Variants of a minibinder against a clostridial secondary thiamine-phosphate synthase enzyme

The target is a secondary thiamine-phosphate synthase enzyme from Clostridia, or possibly one domain of it. Its sequence is: MKFKFEKNLRIINEIMTYLHKLGANDINVTFHTEDNSSSFLIWGHIKEIDDIELYNLKKILNTNRQHEVEEYYWNLGGECELEGELSLVGMMIDKAEISYNDSILSIKIYRADY

The site is largely helical, with tyrosines and aliphatic side chains lying among acidic loops. The binder has 77 residues and meets it with two helices. Its starting sequence is: SEAARRRREKESELRFISNEERKVTRFLRRAMRKVRKEEREGGDPAEAEARLARLRGILAGYLDKFADLRAEVRAAN

Structure prediction before any mutation:
């Protein structure tokens, strides 16, 4: 699909920006793409995240994917600032698996290609 | 104290939710302005109205979601 990789890169940038704002200086990305799907693991060391914030992060990222919003996000790309806009990421992905262990916040994202 | 720390955590999380709401609202309103601009530039009015209705519905759903998240934060002990 056109711009599949570029759309994936924008999602990665949003998550990396979020981790950086939380204080991670060691942001790591593992990116795997297949014919019909993509997955990304993004992680870094976060000294502290409270359980309320972790809960809300999970709820914000695991929302219904909105293909129409994704197209507007792409079409407005030069006008959108990279601010770690997690709710927009949630609208553009199928699933996020989030864990926080040993001061490592890990976010694994899944996107089916349509 | 634990109570003071817990209160500060709640306040911080409420600010986070409010910031996310502002970002979503700003983005969706920009998308709506783009739809109206395309209509004025010769677009199909029926298609533009359908797109605006869908974007308004998405925004309303997110405003409800953010209200629910705030209520859960405020109710947490």
């Amino acid at each position: 699909m056109k711009f599949k990789f570029e759309k994936n890169l924008r999602i990665i940038n949003e998550i990396m920006t979020y981790l950086h704002k939380l204080g991670a200086n060691d942001i790591n990305v593992t990116f795997h793409t297949e014919d019909n799907s993509s997955s990304f693991l993004i992680w870094g060391h976060i000294k502290e995240i409270d359980d309320i914030e972790l809960y809300n992060l999970k709820k914000i990222l695991n929302t219904n994917r909105q293909h129409e919003v994704e197209e507007y996000y792409w079409n407005l790309g030069g006008e959108c600032e990279l601010e770690g806009e997690l709710s927009l990421v949630g609208m553009m992905i199928d699933k996020a698996e989030i864990s926080y262990n040993d001061s490592i916040l890990s976010i694994k994202i899944y996107r089916a290609d349509y | 104290s634990e109570a003071a720390r817990r209160r500060r955590e709640k306040e911080s999380e409420l600010r986070f939710i409010s910031n996310e709401e502002r970002k979503v609202t700003r983005f969706l309103r920009r998308a709506m302005r783009k739809v109206r601009k395309e209509e004025r530039e010769g677009g199909d009015p029926a298609e533009a109205e359908a797109r605006l209705a869908r974007l308004r519905g998405i925004l309303a759903g997110y405003l409800d979601k953010f209200a629910d998240l705030r209520a859960e934060v405020r109710a947490a002990n």

All structures and binding effects here are computed, not measured, and may be mistaken. Each design makes one edit to the template, meaning the best design so far.

Should I prioritize Phe66 to Asp when choosing which binders to make? No, predicted binding falls sharply. Phe66, in the binder's second helix, only grazes target Ser87, yet with Asp the binder cannot be placed reliably on the target. So small a contact does not explain the loss; the ring may support the binder's own fold.

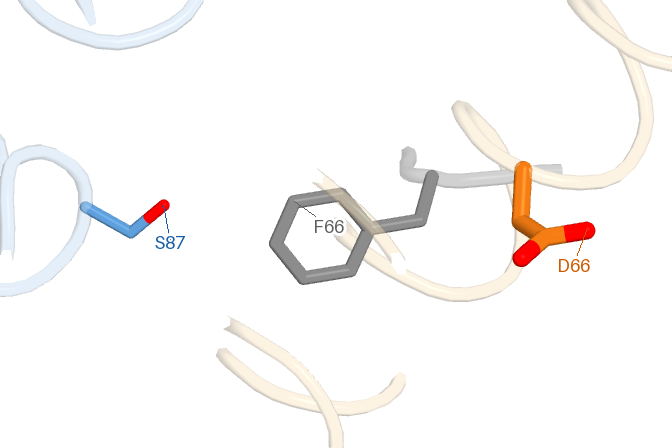
Phe66 to Asp, overlaid on the template's pose near target Ser87, with the old side chain gray, the new one orange and target residues blue. In every panel, a dashed line is a polar contact in that particular model; the text goes by what most predictions agree on, which may be fewer bonds.

Is Tyr62 to Trp deleterious to binding of the target? No, it is predicted to be highly advantageous, and this design becomes the template. On the second helix, Tyr62 hydrogen-bonds to target Thr63 and lies against Thr63 and Met91. Trp gives up the bond but keeps both neighbors and also reaches target Ile60 and Ser87. Its larger ring probably covers this partly hydrophobic patch more fully.

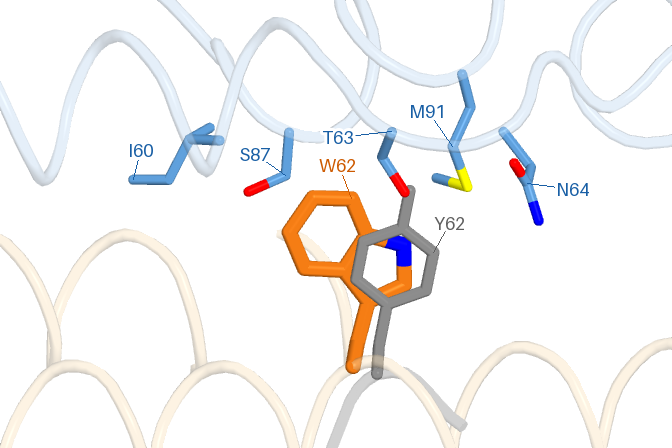
Tyr62 to Trp, with target Ile60, Thr63, Ser87 and Met91.

Does the Glu13 to Asn variant bind less or more avidly than the template? More avidly, by prediction, so the edit is carried forward. Glu13, on the first helix, hydrogen-bonds to target Asn56 but puts a negative charge near target Glu53. Asn instead bonds to the target's Asp50 and the backbone of Glu53, and touches Ile52. A neutral hydrogen-bond donor plausibly suits this acidic stretch better.

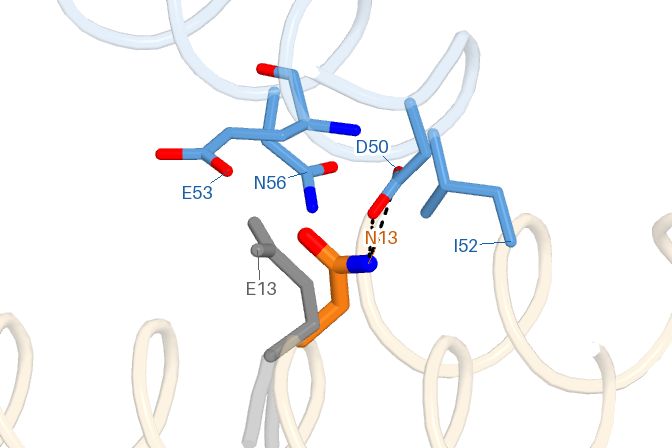
Glu13 to Asn, with target Asp50, Ile52, Glu53 and Asn56.

Does Lys23 to Thr do anything to binding at all? Not really; it is modelled as neutral, and the template keeps Lys. This first-helix lysine sits near the like charge of target Lys21 and hydrogen-bonds to the backbone of target Glu83. Thr preserves that bond, removes the charge and rests against target Gly84 and Glu85, with no clear net benefit.

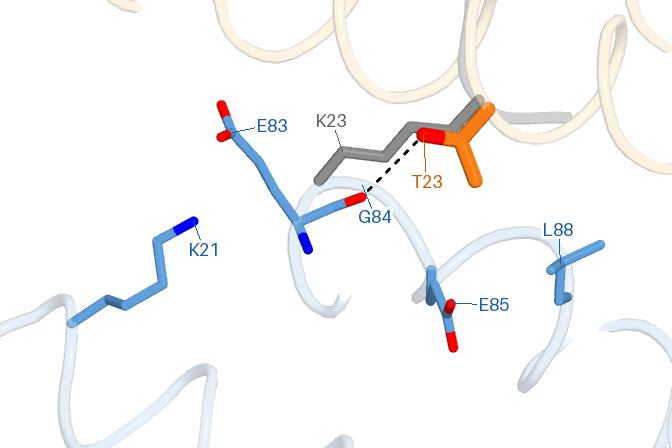
Lys23 to Thr, with target Lys21, Glu83, Gly84 and Glu85.

Should Lys10 to Leu be a priority? No, deprioritize it; computed binding falls. Lys10, on the first helix, brushes target Ile52, while Leu makes no lasting contact. The contacts say little about why, though an exposed position may prefer a charged side chain.

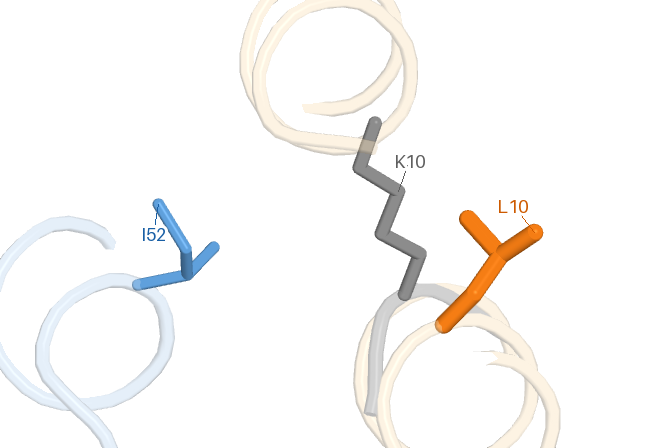
Lys10 to Leu, with target Ile52.

Is Lys23 to Ile deleterious to binding? Yes, it is predicted to be. Ile leans on target Glu85 but loses the hydrogen bond to the backbone of target Glu83. Both Lys and Thr make that bond, which suggests that it matters more here than relieving charge repulsion.

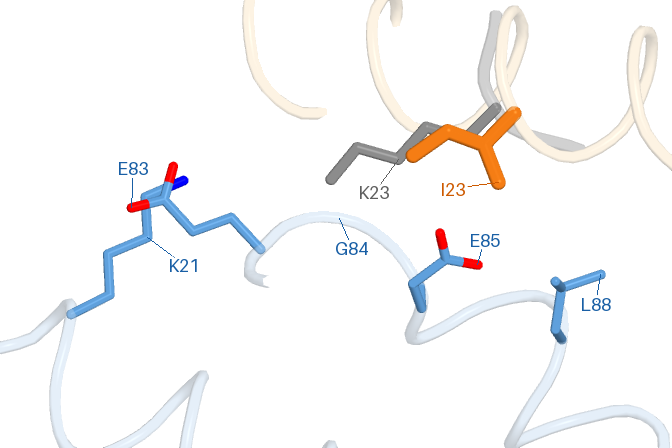
Lys23 to Ile, with target Lys21, Glu83, Gly84 and Glu85.

May I ask whether the Glu72 to Val variant binds less or more avidly? About equally, as modelled, so the template stands. Near the end of the second helix, either side chain lies against target Tyr55. That contact apparently needs no negative charge.

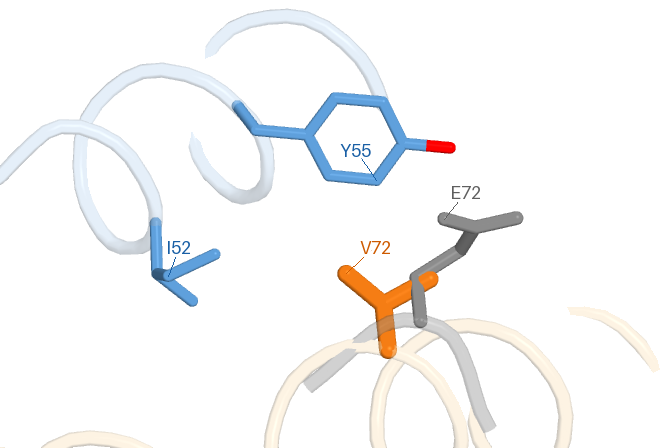
Glu72 to Val, with target Ile52 and Tyr55.

Does Arg54 to Tyr affect binding at all? Yes, it weakens predicted binding. Arg54, on the second helix, forms a salt bridge with target Glu68. Tyr still touches that glutamate and adds a hydrogen bond to target Gln66, but these seem a poor exchange for the charge pair.

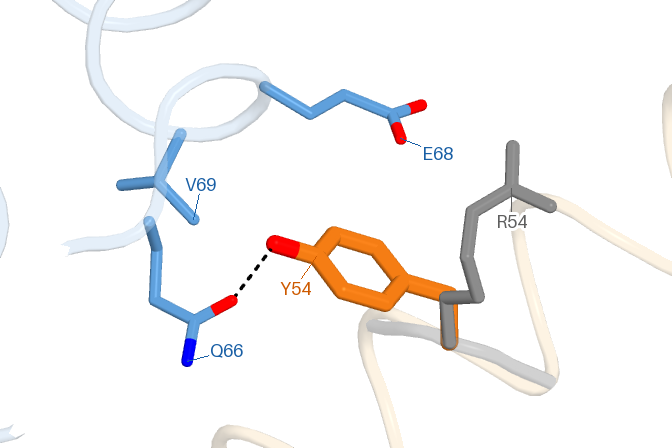
Arg54 to Tyr, with target Gln66, Glu68 and Val69.

Should I prioritize Asn13 to Lys? No, binding is expected to fall. Lys forms a salt bridge with target Asp50 and stays against Ile52 and Glu53, but lacks Asn's bond to the Glu53 backbone. Binder Val73 also loses touch with target Ile52. Even among acids, a short, well-placed amide may be worth more than a positive charge.

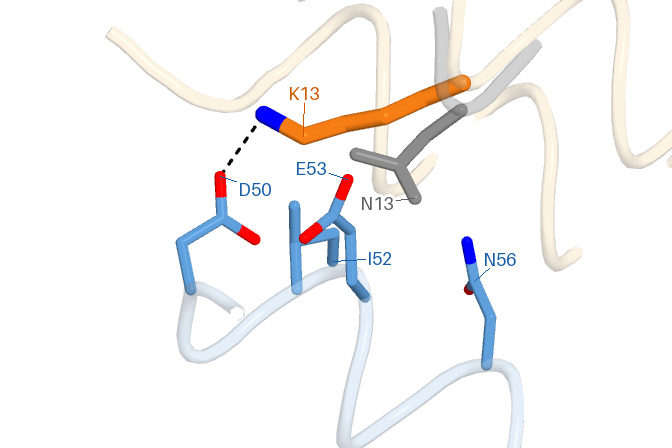
Asn13 to Lys, with target Asp50, Ile52, Glu53 and Asn56.

Is Phe27 to Leu deleterious? Yes, the prediction is weaker binding. From the first helix, Phe27 nestles among target Val69, Tyr72, Tyr73, Leu76 and Leu88. Leu reaches only target Tyr72 and Leu82, and binder Leu55 loses its own contact with that tyrosine. The pocket appears to need the breadth of a ring as well as hydrophobicity.

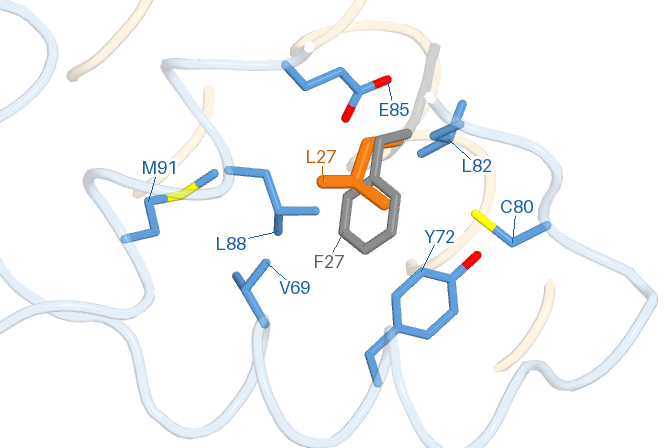
Phe27 to Leu, with target Val69, Tyr72, Leu82 and Leu88.

Does the Ile17 to Leu variant bind less or more avidly than the template? More avidly, as computed, and it becomes the new template. Ile17, on the first helix, hardly reaches target Asn56, whereas Leu settles against it. Binder Glu72 also gains a hydrogen bond to target Tyr55. Leu branches farther from the backbone and generally favors helices, and either property could help.

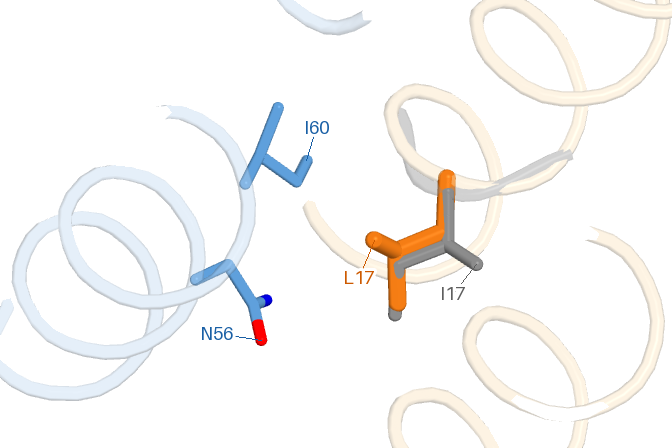
Ile17 to Leu, with target Asn56 and Ile60.

Does Trp62 to Leu do anything to binding? Yes, it is predicted to weaken it greatly. Of the target residues that Trp spans, Ile60, Thr63, Ser87 and Met91, Leu retains only Met91. Farther off, binder Arg6 loses its contacts with target Asp51 and Ile52. Leu is probably too small for the patch.

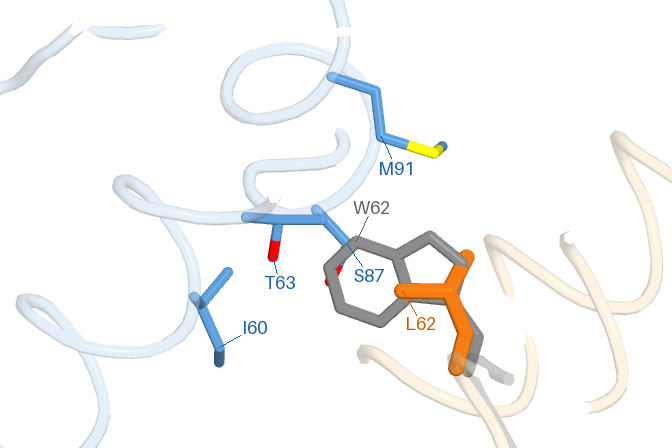
Trp62 to Leu, with target Ile60, Thr63, Ser87 and Met91.

Is Trp62 to Tyr worth prioritizing? No, modelled binding falls, and Trp stays. Restoring the starting residue recovers the hydrogen bond to target Thr63 but gives up target Ile60 and Ser87. Across Trp, Tyr and Leu, the ranking seems to follow how much of this surface the side chain covers.

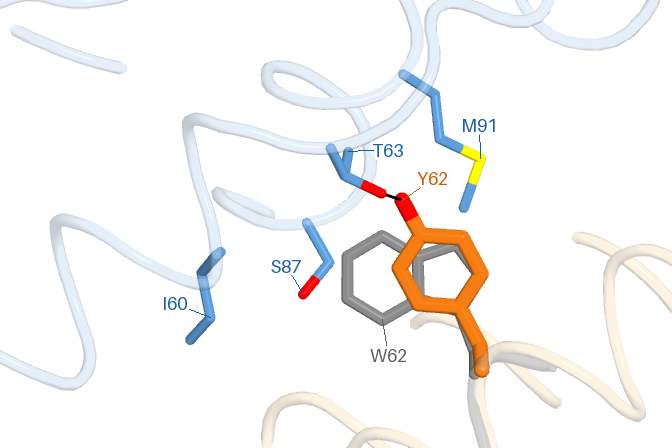
Trp62 to Tyr, with target Ile60, Thr63, Ser87 and Met91.

Is Lys65 to Arg deleterious to binding? No, it is predicted to be neutral, and the template is unchanged. Lys65, on the second helix, hydrogen-bonds to the backbone of target Lys59, while Arg lies against target Thr63 instead. Both are long and positive, and the exchanged contacts may roughly cancel.

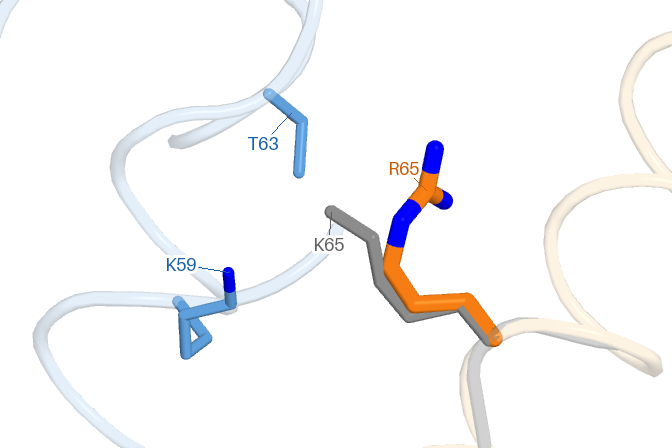
Lys65 to Arg, with target Lys59 and Thr63.

Can you tell me whether the Val24 to Tyr variant binds less or more avidly? Far less avidly, by prediction. Val24, on the first helix, sits against target Ser87. Tyr meets target Leu88 and Met91 instead, while binder Arg5 loses its salt bridge to target Glu48 and binder Leu69 parts from target Tyr55. These distant losses suggest that the bulky ring shifts how the binder sits.

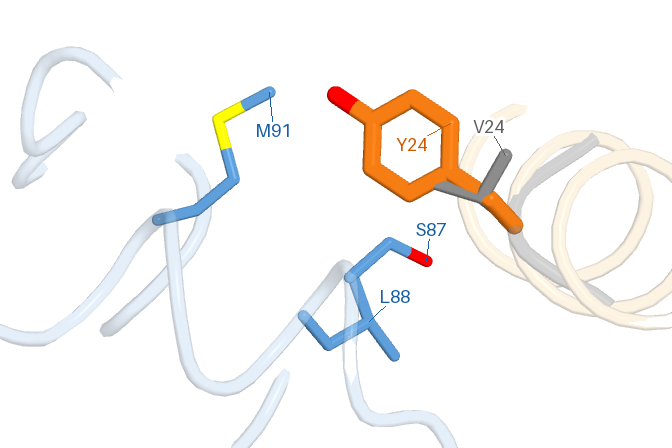
Val24 to Tyr, with target Ser87, Leu88 and Met91.

Does Arg26 to Ile make any difference to binding? Yes, it is expected to weaken it. Arg26, on the first helix, only skims target Glu81, and Ile finds no consistent partner. Direct contacts hardly account for this, but a positive charge may help at a distance beside the acidic loop.

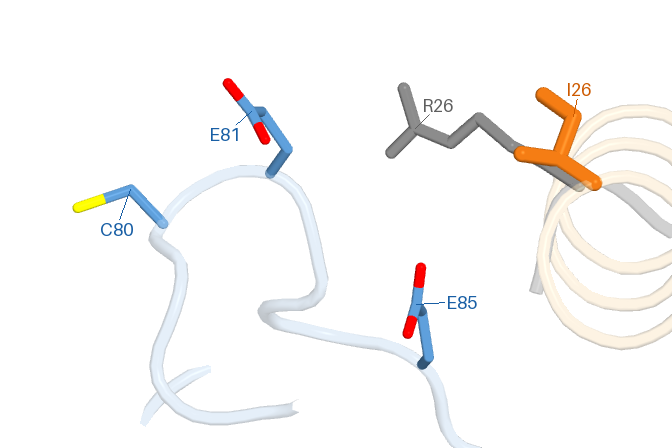
Arg26 to Ile, with target Cys80, Glu81 and Glu85.

The best design overall combines Tyr62 to Trp, Glu13 to Asn and Ile17 to Leu. It is predicted to bind far better than the start, with a confidently modelled interface. Its sequence is: SEAARRRREKESNLRFLSNEERKVTRFLRRAMRKVRKEEREGGDPAEAEARLARLRGILAGWLDKFADLRAEVRAAN

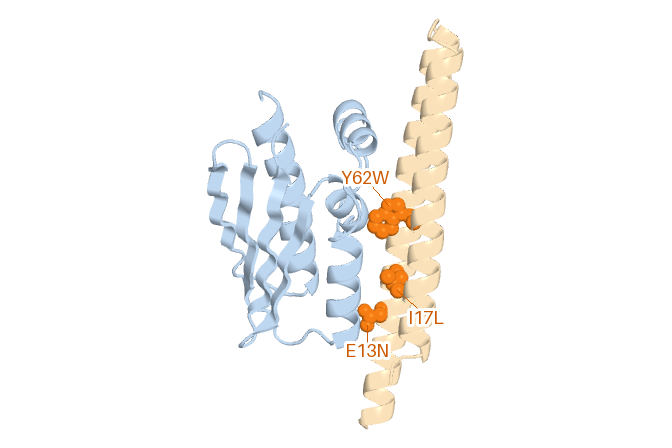
The whole final complex, with the target pale blue, the binder pale orange, and binder Asn13, Leu17 and Trp62 as orange spheres.

What does this target want from a binder? The predictions favor an aromatic anchor on each helix: Trp62 across target Ile60, Thr63, Ser87 and Met91, and Phe27 in the pocket around target Tyr72. Elsewhere on the binder they favor a compact Val24, Leu17 against target Asn56, and Asn13 bonding to the acidic stretch at target Asp50 and Glu53. Binder position 23 does best with a polar residue that bonds to the backbone of target Glu83, and position 54 with Arg paired to target Glu68. The binder tolerates Arg at 65 and Val at 72.

On the binder, the predictions argue against shrinking either anchor, putting a bulky ring at 24, placing Glu or Lys at 13, or replacing Phe66 with Asp. They also favor keeping Lys10 and Arg26 over aliphatic replacements, even though both make little direct contact with the target.